# Fitting a minibinder to the helix and strand edge of a bacterial dehydratase

An arginine stands out from a helix of the target, a putative bacterial pterin-4-alpha-carbinolamine dehydratase, with hydrophobic residues to one side and acidic ones to the other. An 85-residue minibinder lays its helices 2 and 3 across this site.

Target sequence: MPVLAKAALQQALEQRSGWTVVDGQISKTYGLATFPFAIEFVRRIADAAEEVNHHPDIDIRYNKVTIALSTHDEKGITEKDFGLADTIDRIFAAAQ

Starting binder: MKKERARELFERIIAELERIDAEDEELRRNVEAVLGFVREYLARVLASDDDASEERRERRNSFLVRLARSMYRHIAEEARARRRR

Co-folded model of the target and the binder:
């Protein structure tokens, strides 16, 4: 999976909401109503990550969950990262 | 992370969570949510004789332990804060 060139990366970000580039990763913060809801959200993310064998960095601060994605084997951001980002957005939408 | 190490870390986290005297109902619900997570994934780690490579299993184990530790850290901090009155 090739690293996205700057133009392709910008276009991919423009097609999504709330994702930005931070330290070479795409990142988004989600707010859940309670800590148990945040745990359930993370559980579903963990299942999705395992299914595709691609694991995000996950930072849990009570009811706020920050996801960061990159493809370490390629040393950059790839379409694999955006694929999982889309899945996580769908998981979040279903939890609202 | 090797299966045996992940098991030890999960079991330690479970033991610590079970020792929390959660008189507050919100803390109790939070403890139960993390226990549910950790117990489920411990069972998966112990049952990990699937077709996945050793590298994939070890990556999963490390990922899941990191999550469990993060969740425990929040619960431990919450419990400590509530005891201060």
């Amino acid at each position: 999976m090739p690293v996205l060139a700057k133009a392709a990366l910008q276009q991919a970000l423009e097609q999504r909401s709330g994702w930005t580039v931070v330290d070479g990763q795409i990142s988004k913060t989600y707010g859940l109503a309670t800590f148990p809801f945040a745990i359930e959200f993370v559980r579903r993310i963990a299942d999705a990550a395992e299914e595709v064998n691609h694991h995000p960095d996950i930072d849990i601060r009570y009811n706020k969950v920050t996801i960061a994605l990159s493809t370490h084997d390629e040393k950059g951001i790839t379409e694999k990262d955006f694929g999982l980002a889309d899945t996580i957005d769908r998981i979040f939408a279903a939890a609202q | 992370m090797k299966k045996e190490r992940a098991r030890e870390l999960f079991e330690r986290i479970i033991a610590e969570l079970e020792r929390i005297d959660a008189e507050d109902e919100e803390l109790r619900r939070n403890v139960e949510a993390v226990l549910g997570f950790v117990r489920e994934y411990l069972a998966r780690v112990l049952a990990s004789d699937d077709d996945a490579s050793e590298e994939r299993r070890e990556r999963r184990n490390s990922f899941l332990v990191r999550l469990a530790r993060s969740m425990y850290r929040h619960i431990a901090e919450e419990a400590r804060a509530r005891r201060r009155r």

The complexes described here are predicted, and every effect on binding is computed from them rather than measured. Each variant is built on the reference, the best design so far, and compared with it. Replacements are always in the binder.

## Helix 3 against the target's helix and strand

Binder L64 grazes target A46, and binder L67 rests on target V42 and I58. How should L to F at position 64 with L to I at position 67 rank against the reference?

Result: Above it in predicted binding, so both are carried forward. F64 reaches target E50, while I67 keeps the leucine's partners. Binder Y41 gains contact with target A46, and binder S70 hydrogen-bonds to the backbone of target I60. Closer packing may be the reason, but neither replacement can be credited alone.

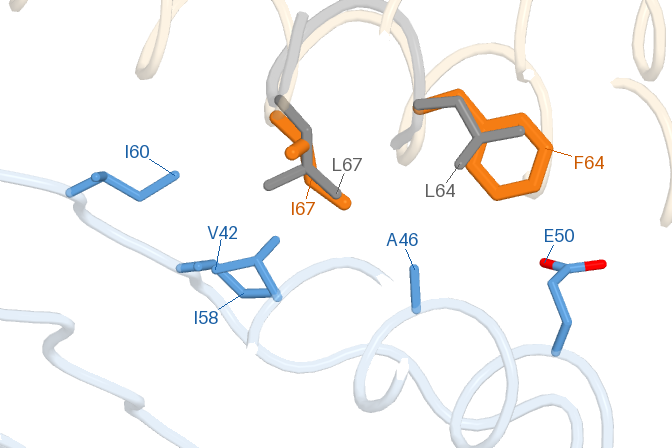
L to F at position 64 and L to I at position 67, with old side chains gray, new ones orange, and target V42, A46, E50, I58 and I60 blue. The close-ups each come from a single predicted structure, whose polar contacts are dashed; the text goes by what most predictions agree on, which may be fewer bonds.

Binder S70 now bonds to the target's strand at I60. Does S to N at position 70 strengthen, weaken or preserve binding?

Result: Preserves it, by this estimate, and serine stays. N70 keeps the backbone bond, adds one to target D59 and packs against both residues. Exposed hydrogen bonds compete with water, which may be why nothing is gained.

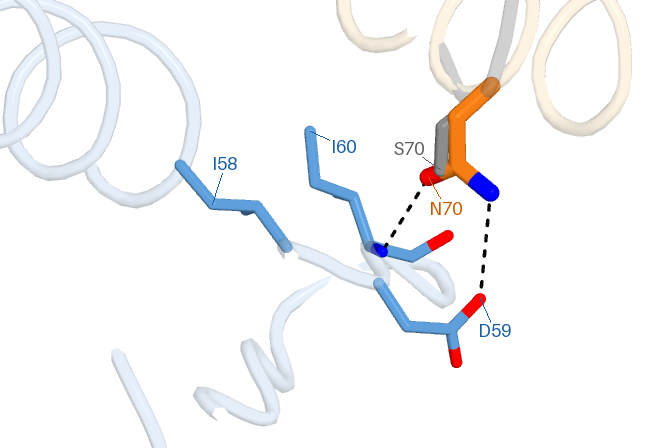
S to N at position 70, beside target I58, D59 and I60.

Binder F64 lies against target E50. Can you order F to N at position 64 without worrying about losing binding?

Result: No, predicted binding drops. N64 only brushes target A46. Binder R56 and R60 form salt bridges with E50, but these apparently cannot replace the ring's broad packing surface.

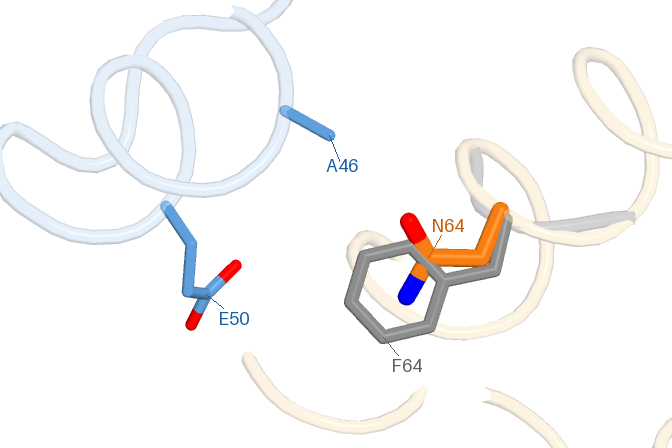
F to N at position 64, near target A46 and E50.

## The acidic patch and neighboring strand

Binder Y41 packs on target R43 and A46 and hydrogen-bonds to D47 and the R43 backbone. Binder R60 leans on target E50. Where does Y to D at position 41 with R to N at position 60 rank?

Result: Far below the reference, as modelled. D41 forms a salt bridge with R43, and N60 hydrogen-bonds to target E50 and H55. Adding an acid and removing a base near the target's D47 and E50 may be costly, though their shares cannot be separated.

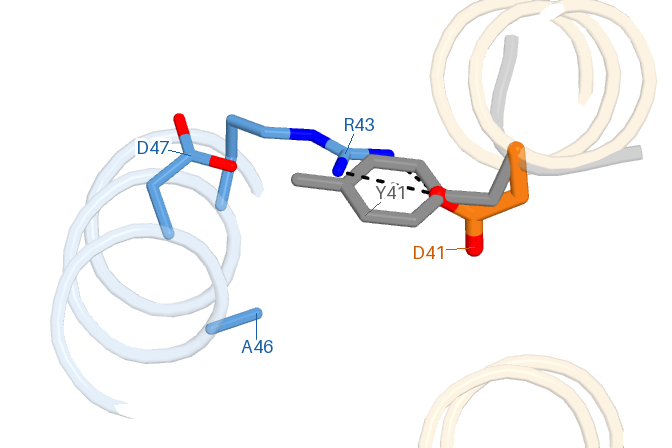
Y to D at position 41, with target R43, A46 and D47.

Binder R60 touches target E50, and binder I67 covers target V42 and I58. What is your estimate for R to Q at position 60 with I to H at position 67?

Result: Predicted binding weakens greatly. Q60 packs on and hydrogen-bonds to E50. H67 bonds to the I58 backbone but leaves V42, and binder S70 and H74 lose their backbone bonds to the target. A polar ring in the hydrophobic center is a plausible cause, although it is not tested alone.

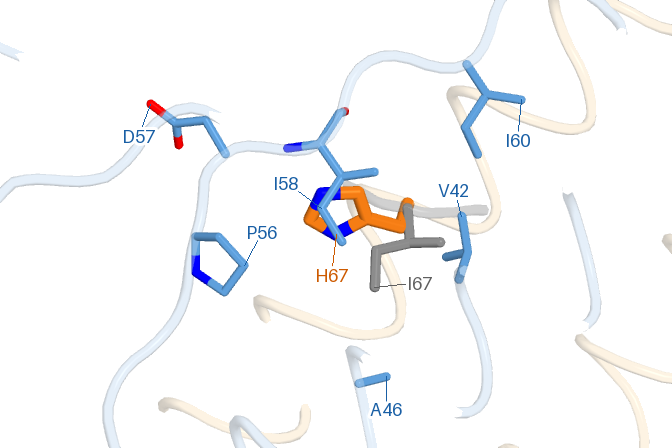
I to H at position 67, among target V42, A46, P56, I58 and I60.

Binder R56 hydrogen-bonds to the backbone of target E50 and lies along target N53. Is R to Q at position 56 safe to order?

Result: No, the model expects weaker binding. Q56 hardly reaches N53 and loses the backbone bond, while binder R60 gains a salt bridge to E50. Arginine's length and charge probably suit this acidic helix end.

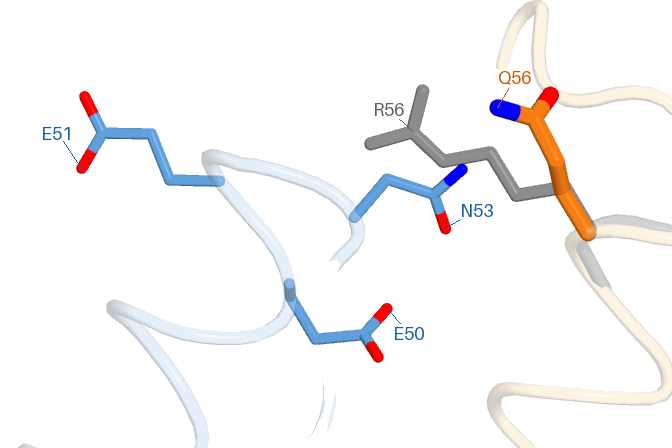
R to Q at position 56, near target E50, E51 and N53.

## Around R43 and along the rim

Binder F37 sits on target I39 and R43, and binder I67 on target V42 and I58. How should F to L at position 37 with I to V at position 67 rank?

Result: Level with the reference in the prediction, so neither is kept. L37 retains both partners, V67 only skims its own, and binder Y41 loses its hold on target R43 and A46. Smaller side chains seem tolerable here when they remain hydrophobic.

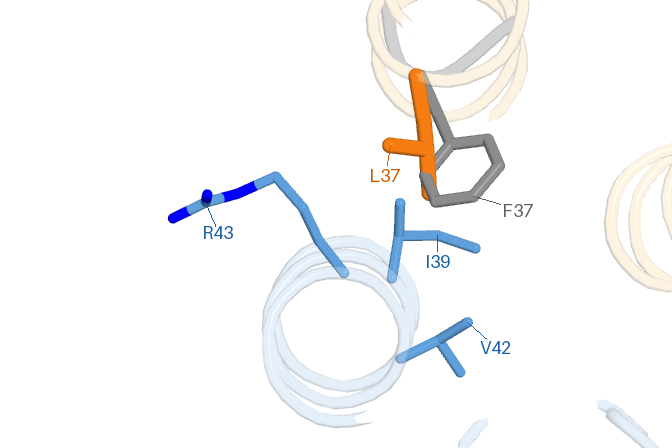
F to L at position 37, against target I39, V42 and R43.

With binder F37 still covering target I39 and R43, does F to K at position 37 strengthen, weaken or preserve binding?

Result: Weakens it sharply, by this estimate. K37 keeps both contacts and forms a salt bridge with the target's E40, but brings its positive charge close to R43. Binder A33 loses target P36, and binder Y41 loses R43. Repulsion and a poorer hydrophobic cover may both contribute.

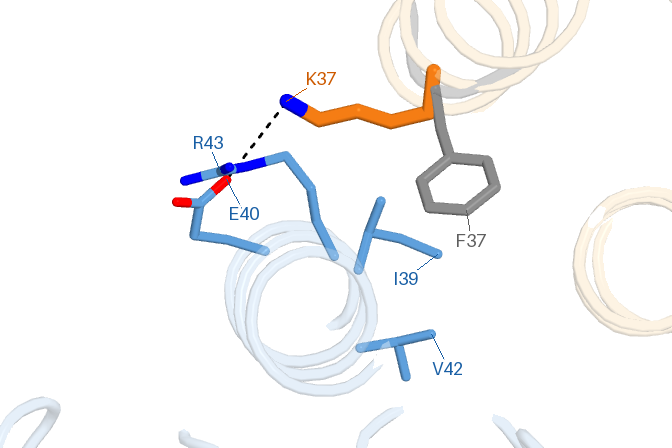
F to K at position 37, with target I39, E40, V42 and R43.

Binder S70 hydrogen-bonds to the backbone of target I60. Can you order S to Y at position 70 without losing binding?

Result: No, binding is predicted to fall. Y70 packs on target D59 and I60 without the bond. Since serine and asparagine both fit, the ring may be too bulky for this strand edge.

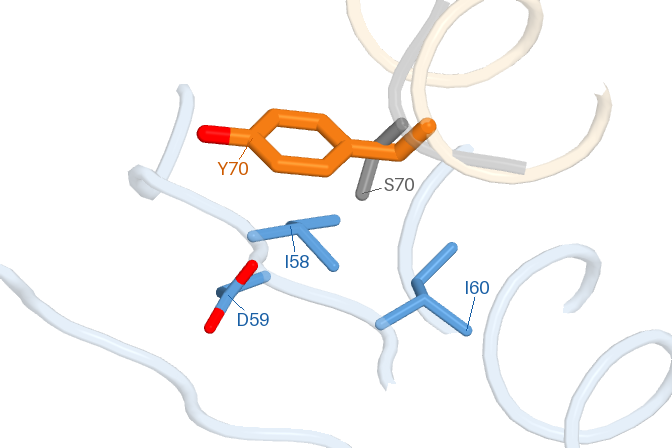
S to Y at position 70, beside target I58, D59 and I60.

The binder's E40 grazes target R43, and binder R56 meets target N53 and the E50 backbone. Where does E to D at position 40 with R to N at position 56 rank?

Result: Far below the reference in computed binding. New salt bridges join binder D40 to R43 and binder R60 to E50, but N56 scarcely touches N53 and binder Y41 stops packing on R43. This echoes the glutamine at position 56, though D40 may add to the loss.

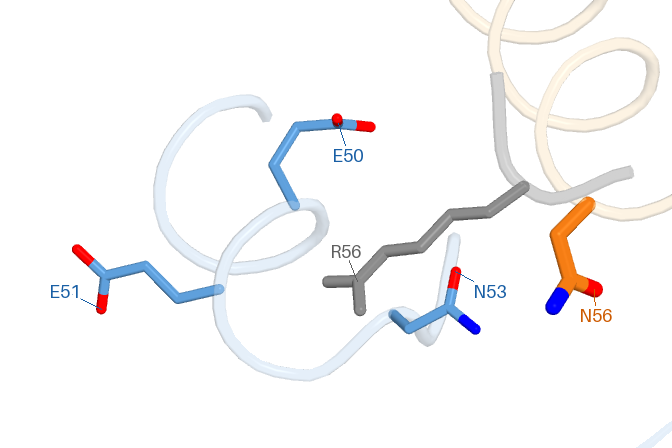
R to N at position 56, near target E50, E51 and N53.

Binder F37 packs against target I39 and the positively charged R43. What is your estimate for F to D at position 37?

Result: Predicted binding weakens greatly. D37 forms a salt bridge with R43 but sits near the target's acidic E40, and binder N30 and V34 shift from target F35 to P36. Both charges fare badly where leucine is tolerated, suggesting that this spot needs nonpolar cover.

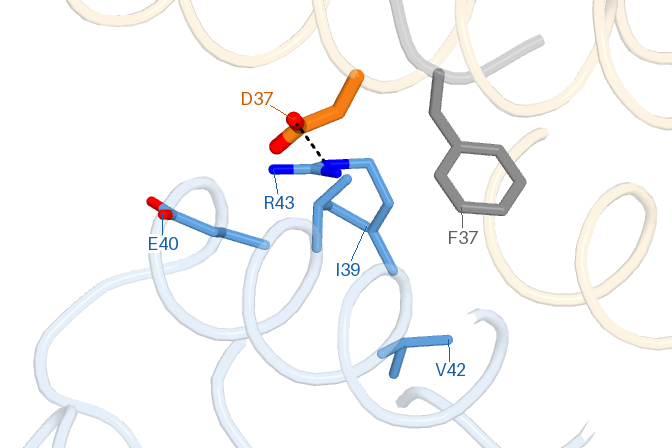
F to D at position 37, with target I39, E40, V42 and R43.

Binder R59 rests on target H55, and binder R60 on target E50. Is R to Q at position 59 with R to V at position 60 safe to order?

Result: No, a large loss is predicted. Q59 has no lasting contact, V60 only brushes E50 and H55, and binder R56 exchanges its E50 backbone bond for one to target N53. Removing two positive charges near an acidic surface may be responsible, as may valine's poor fit in helices.

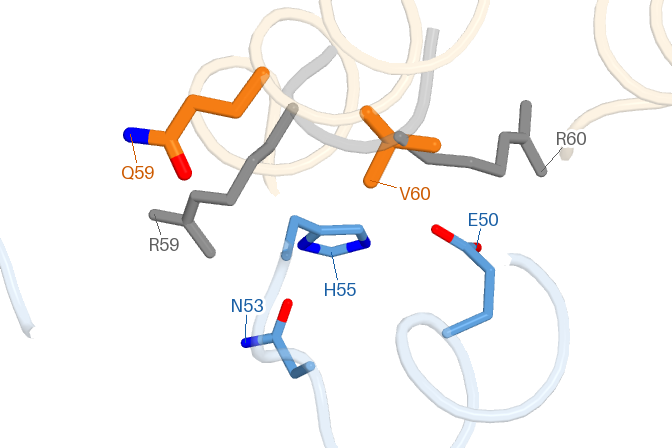
R to Q at position 59 and R to V at position 60, near target E50, N53 and H55.

## Between the aromatic end and the acidic edge

Binder H74 touches target F35 and Y62 and hydrogen-bonds to the Y62 backbone. How should H to N at position 74 rank against the reference?

Result: Above it in predicted binding, and this variant becomes the reference. N74 packs on target F35 and I60 and bonds to the backbones of both I60 and Y62. Binder S70 gives up its I60 bond, and binder F37 loses target I39 as binder A33 picks it up. An amide can donate and accept hydrogen bonds at once, which probably suits the exposed backbone.

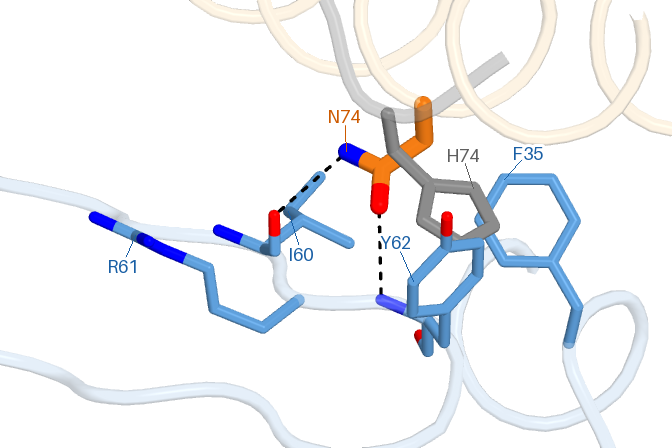
H to N at position 74, with target F35, I60, R61 and Y62.

Binder F63 nestles among target A46, A49, H55, P56 and I58, and binder R73 forms a salt bridge with target D59. Does F to L at position 63 with R to L at position 73 strengthen, weaken or preserve binding?

Result: Weakens it greatly, by this estimate. L63 retains only H55 and I58, and L73 makes no stable contact. An underfilled pocket and the missing salt bridge are both plausible causes.

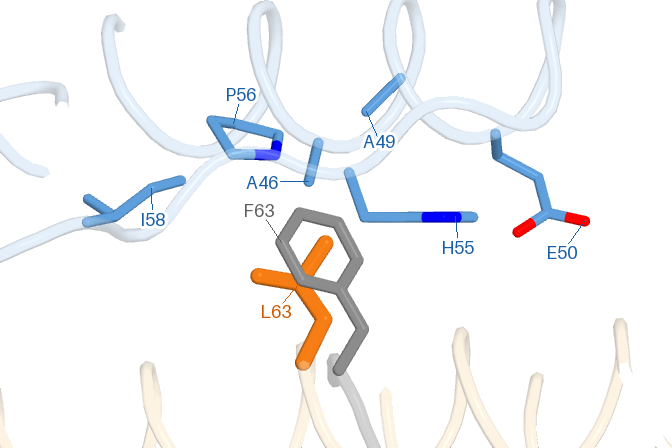
F to L at position 63, among target A46, A49, E50, H55, P56 and I58.

Binder Y41 packs on target R43 and A46, bonding to D47 and the R43 backbone. Can you order Y to R at position 41 without losing binding?

Result: Yes, predicted binding holds steady, and tyrosine stays. R41 has no persistent contact, so the contacts do not explain this outcome. Losing tyrosine is therefore unlikely to account by itself for the earlier drop with D41 and N60.

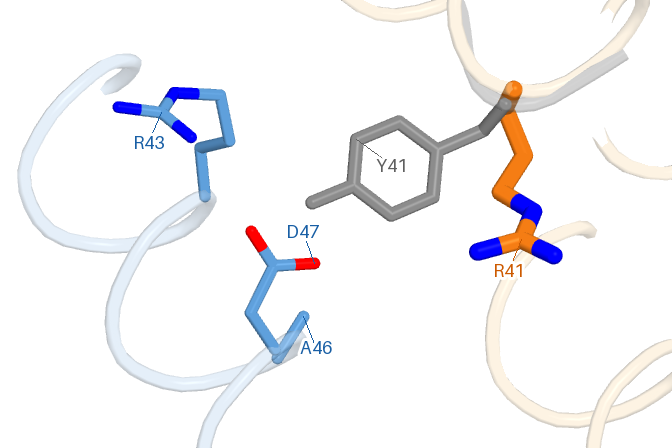
Y to R at position 41, near target R43, A46 and D47.

Binder N30 touches target F35, while binder S62 has no regular partner. Where does N to M at position 30 with S to D at position 62 rank?

Result: Far below the reference, as modelled. M30 reaches target F35 and Y62, and D62 stays out of contact. Binder A33 loses target P36 and I39, and binder V34 also loses I39. Methionine may displace helix 2, or the added acid may be unfavorable, and this variant cannot distinguish the two.

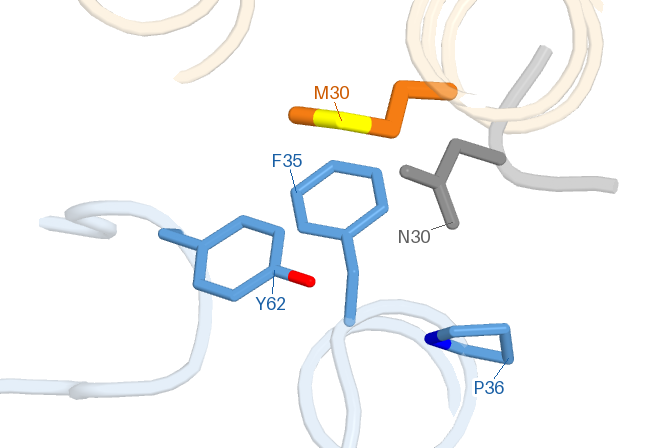
N to M at position 30, with target F35, P36 and Y62.

Binder R60 lies against target E50. What is your estimate for R to G at position 60?

Result: Predicted binding is preserved, and arginine stays. G60 makes only glancing contact with target E50 and H55, while binder R56 gains a bond to the target E51 backbone. R60 thus appears dispensable, which points toward the accompanying replacements in earlier losses, without clearing N, Q or V at this position.

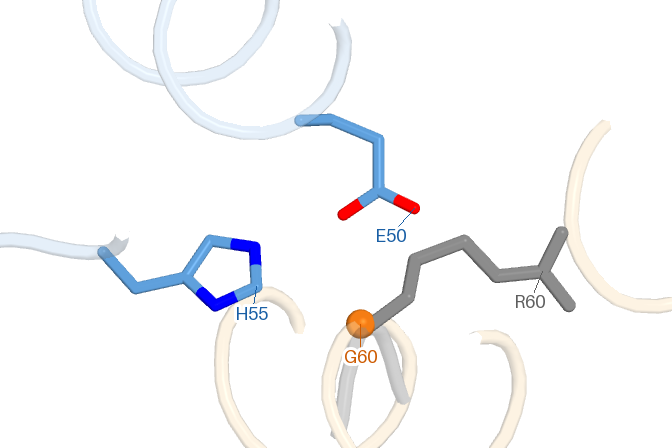
R to G at position 60, near target E50 and H55.

Binder E77 has no steady partner, and binder E78 grazes target Y62. Is E to L at position 77 with E to A at position 78 safe to order?

Result: Yes, binding is expected to stay about the same, and the reference is unchanged. Neither new residue engages the target, probably because both lie beyond the main interface.

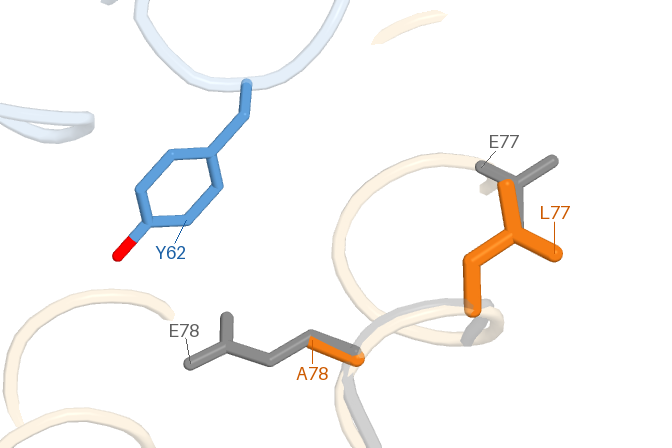
E to L at position 77 and E to A at position 78, near target Y62.

## What this target wants

The best design carries L to F at position 64, L to I at position 67 and H to N at position 74. Its predicted binding is far better than the starting binder's, and its modelled interface is confident.

Final binder: MKKERARELFERIIAELERIDAEDEELRRNVEAVLGFVREYLARVLASDDDASEERRERRNSFFVRIARSMYRNIAEEARARRRR

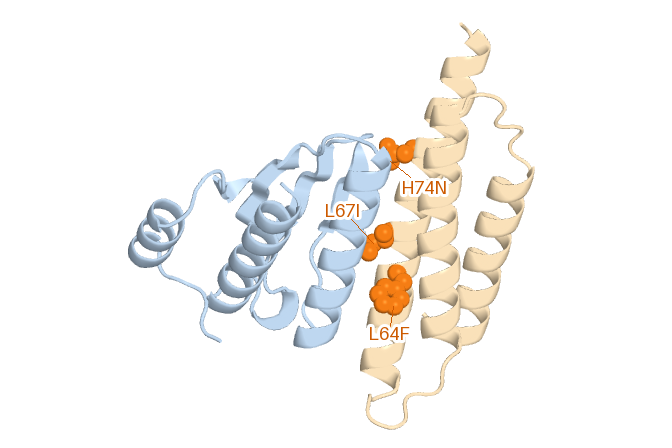
The final complex, with the target pale blue, the binder pale orange and side chains that differ from the start as orange spheres.

The predictions favor a hydrophobic center on helix 3: F63 in the pocket by target H55 and P56, F64 against target E50, and an aliphatic residue at position 67 over target V42 and I58. Binder M71 and I75 extend this surface toward target F35 but are never varied. On helix 2, position 37 favors a nonpolar side chain against target R43.

At the edges, the predictions favor N74 for the backbone of target I60 and Y62, a compact polar residue at position 70, and R56 at the acidic helix end. Binder R59 and R73 are prudent to keep, though neither is tested alone. Positions 41, 60, 77 and 78 tolerate some change.

The models argue against either charge at position 37, a small polar residue at 64, a shorter neutral one at 56, a bulky ring at 70 and, less certainly, histidine at 67. A new salt bridge is a poor trade in these predictions when it comes at the expense of hydrophobic packing.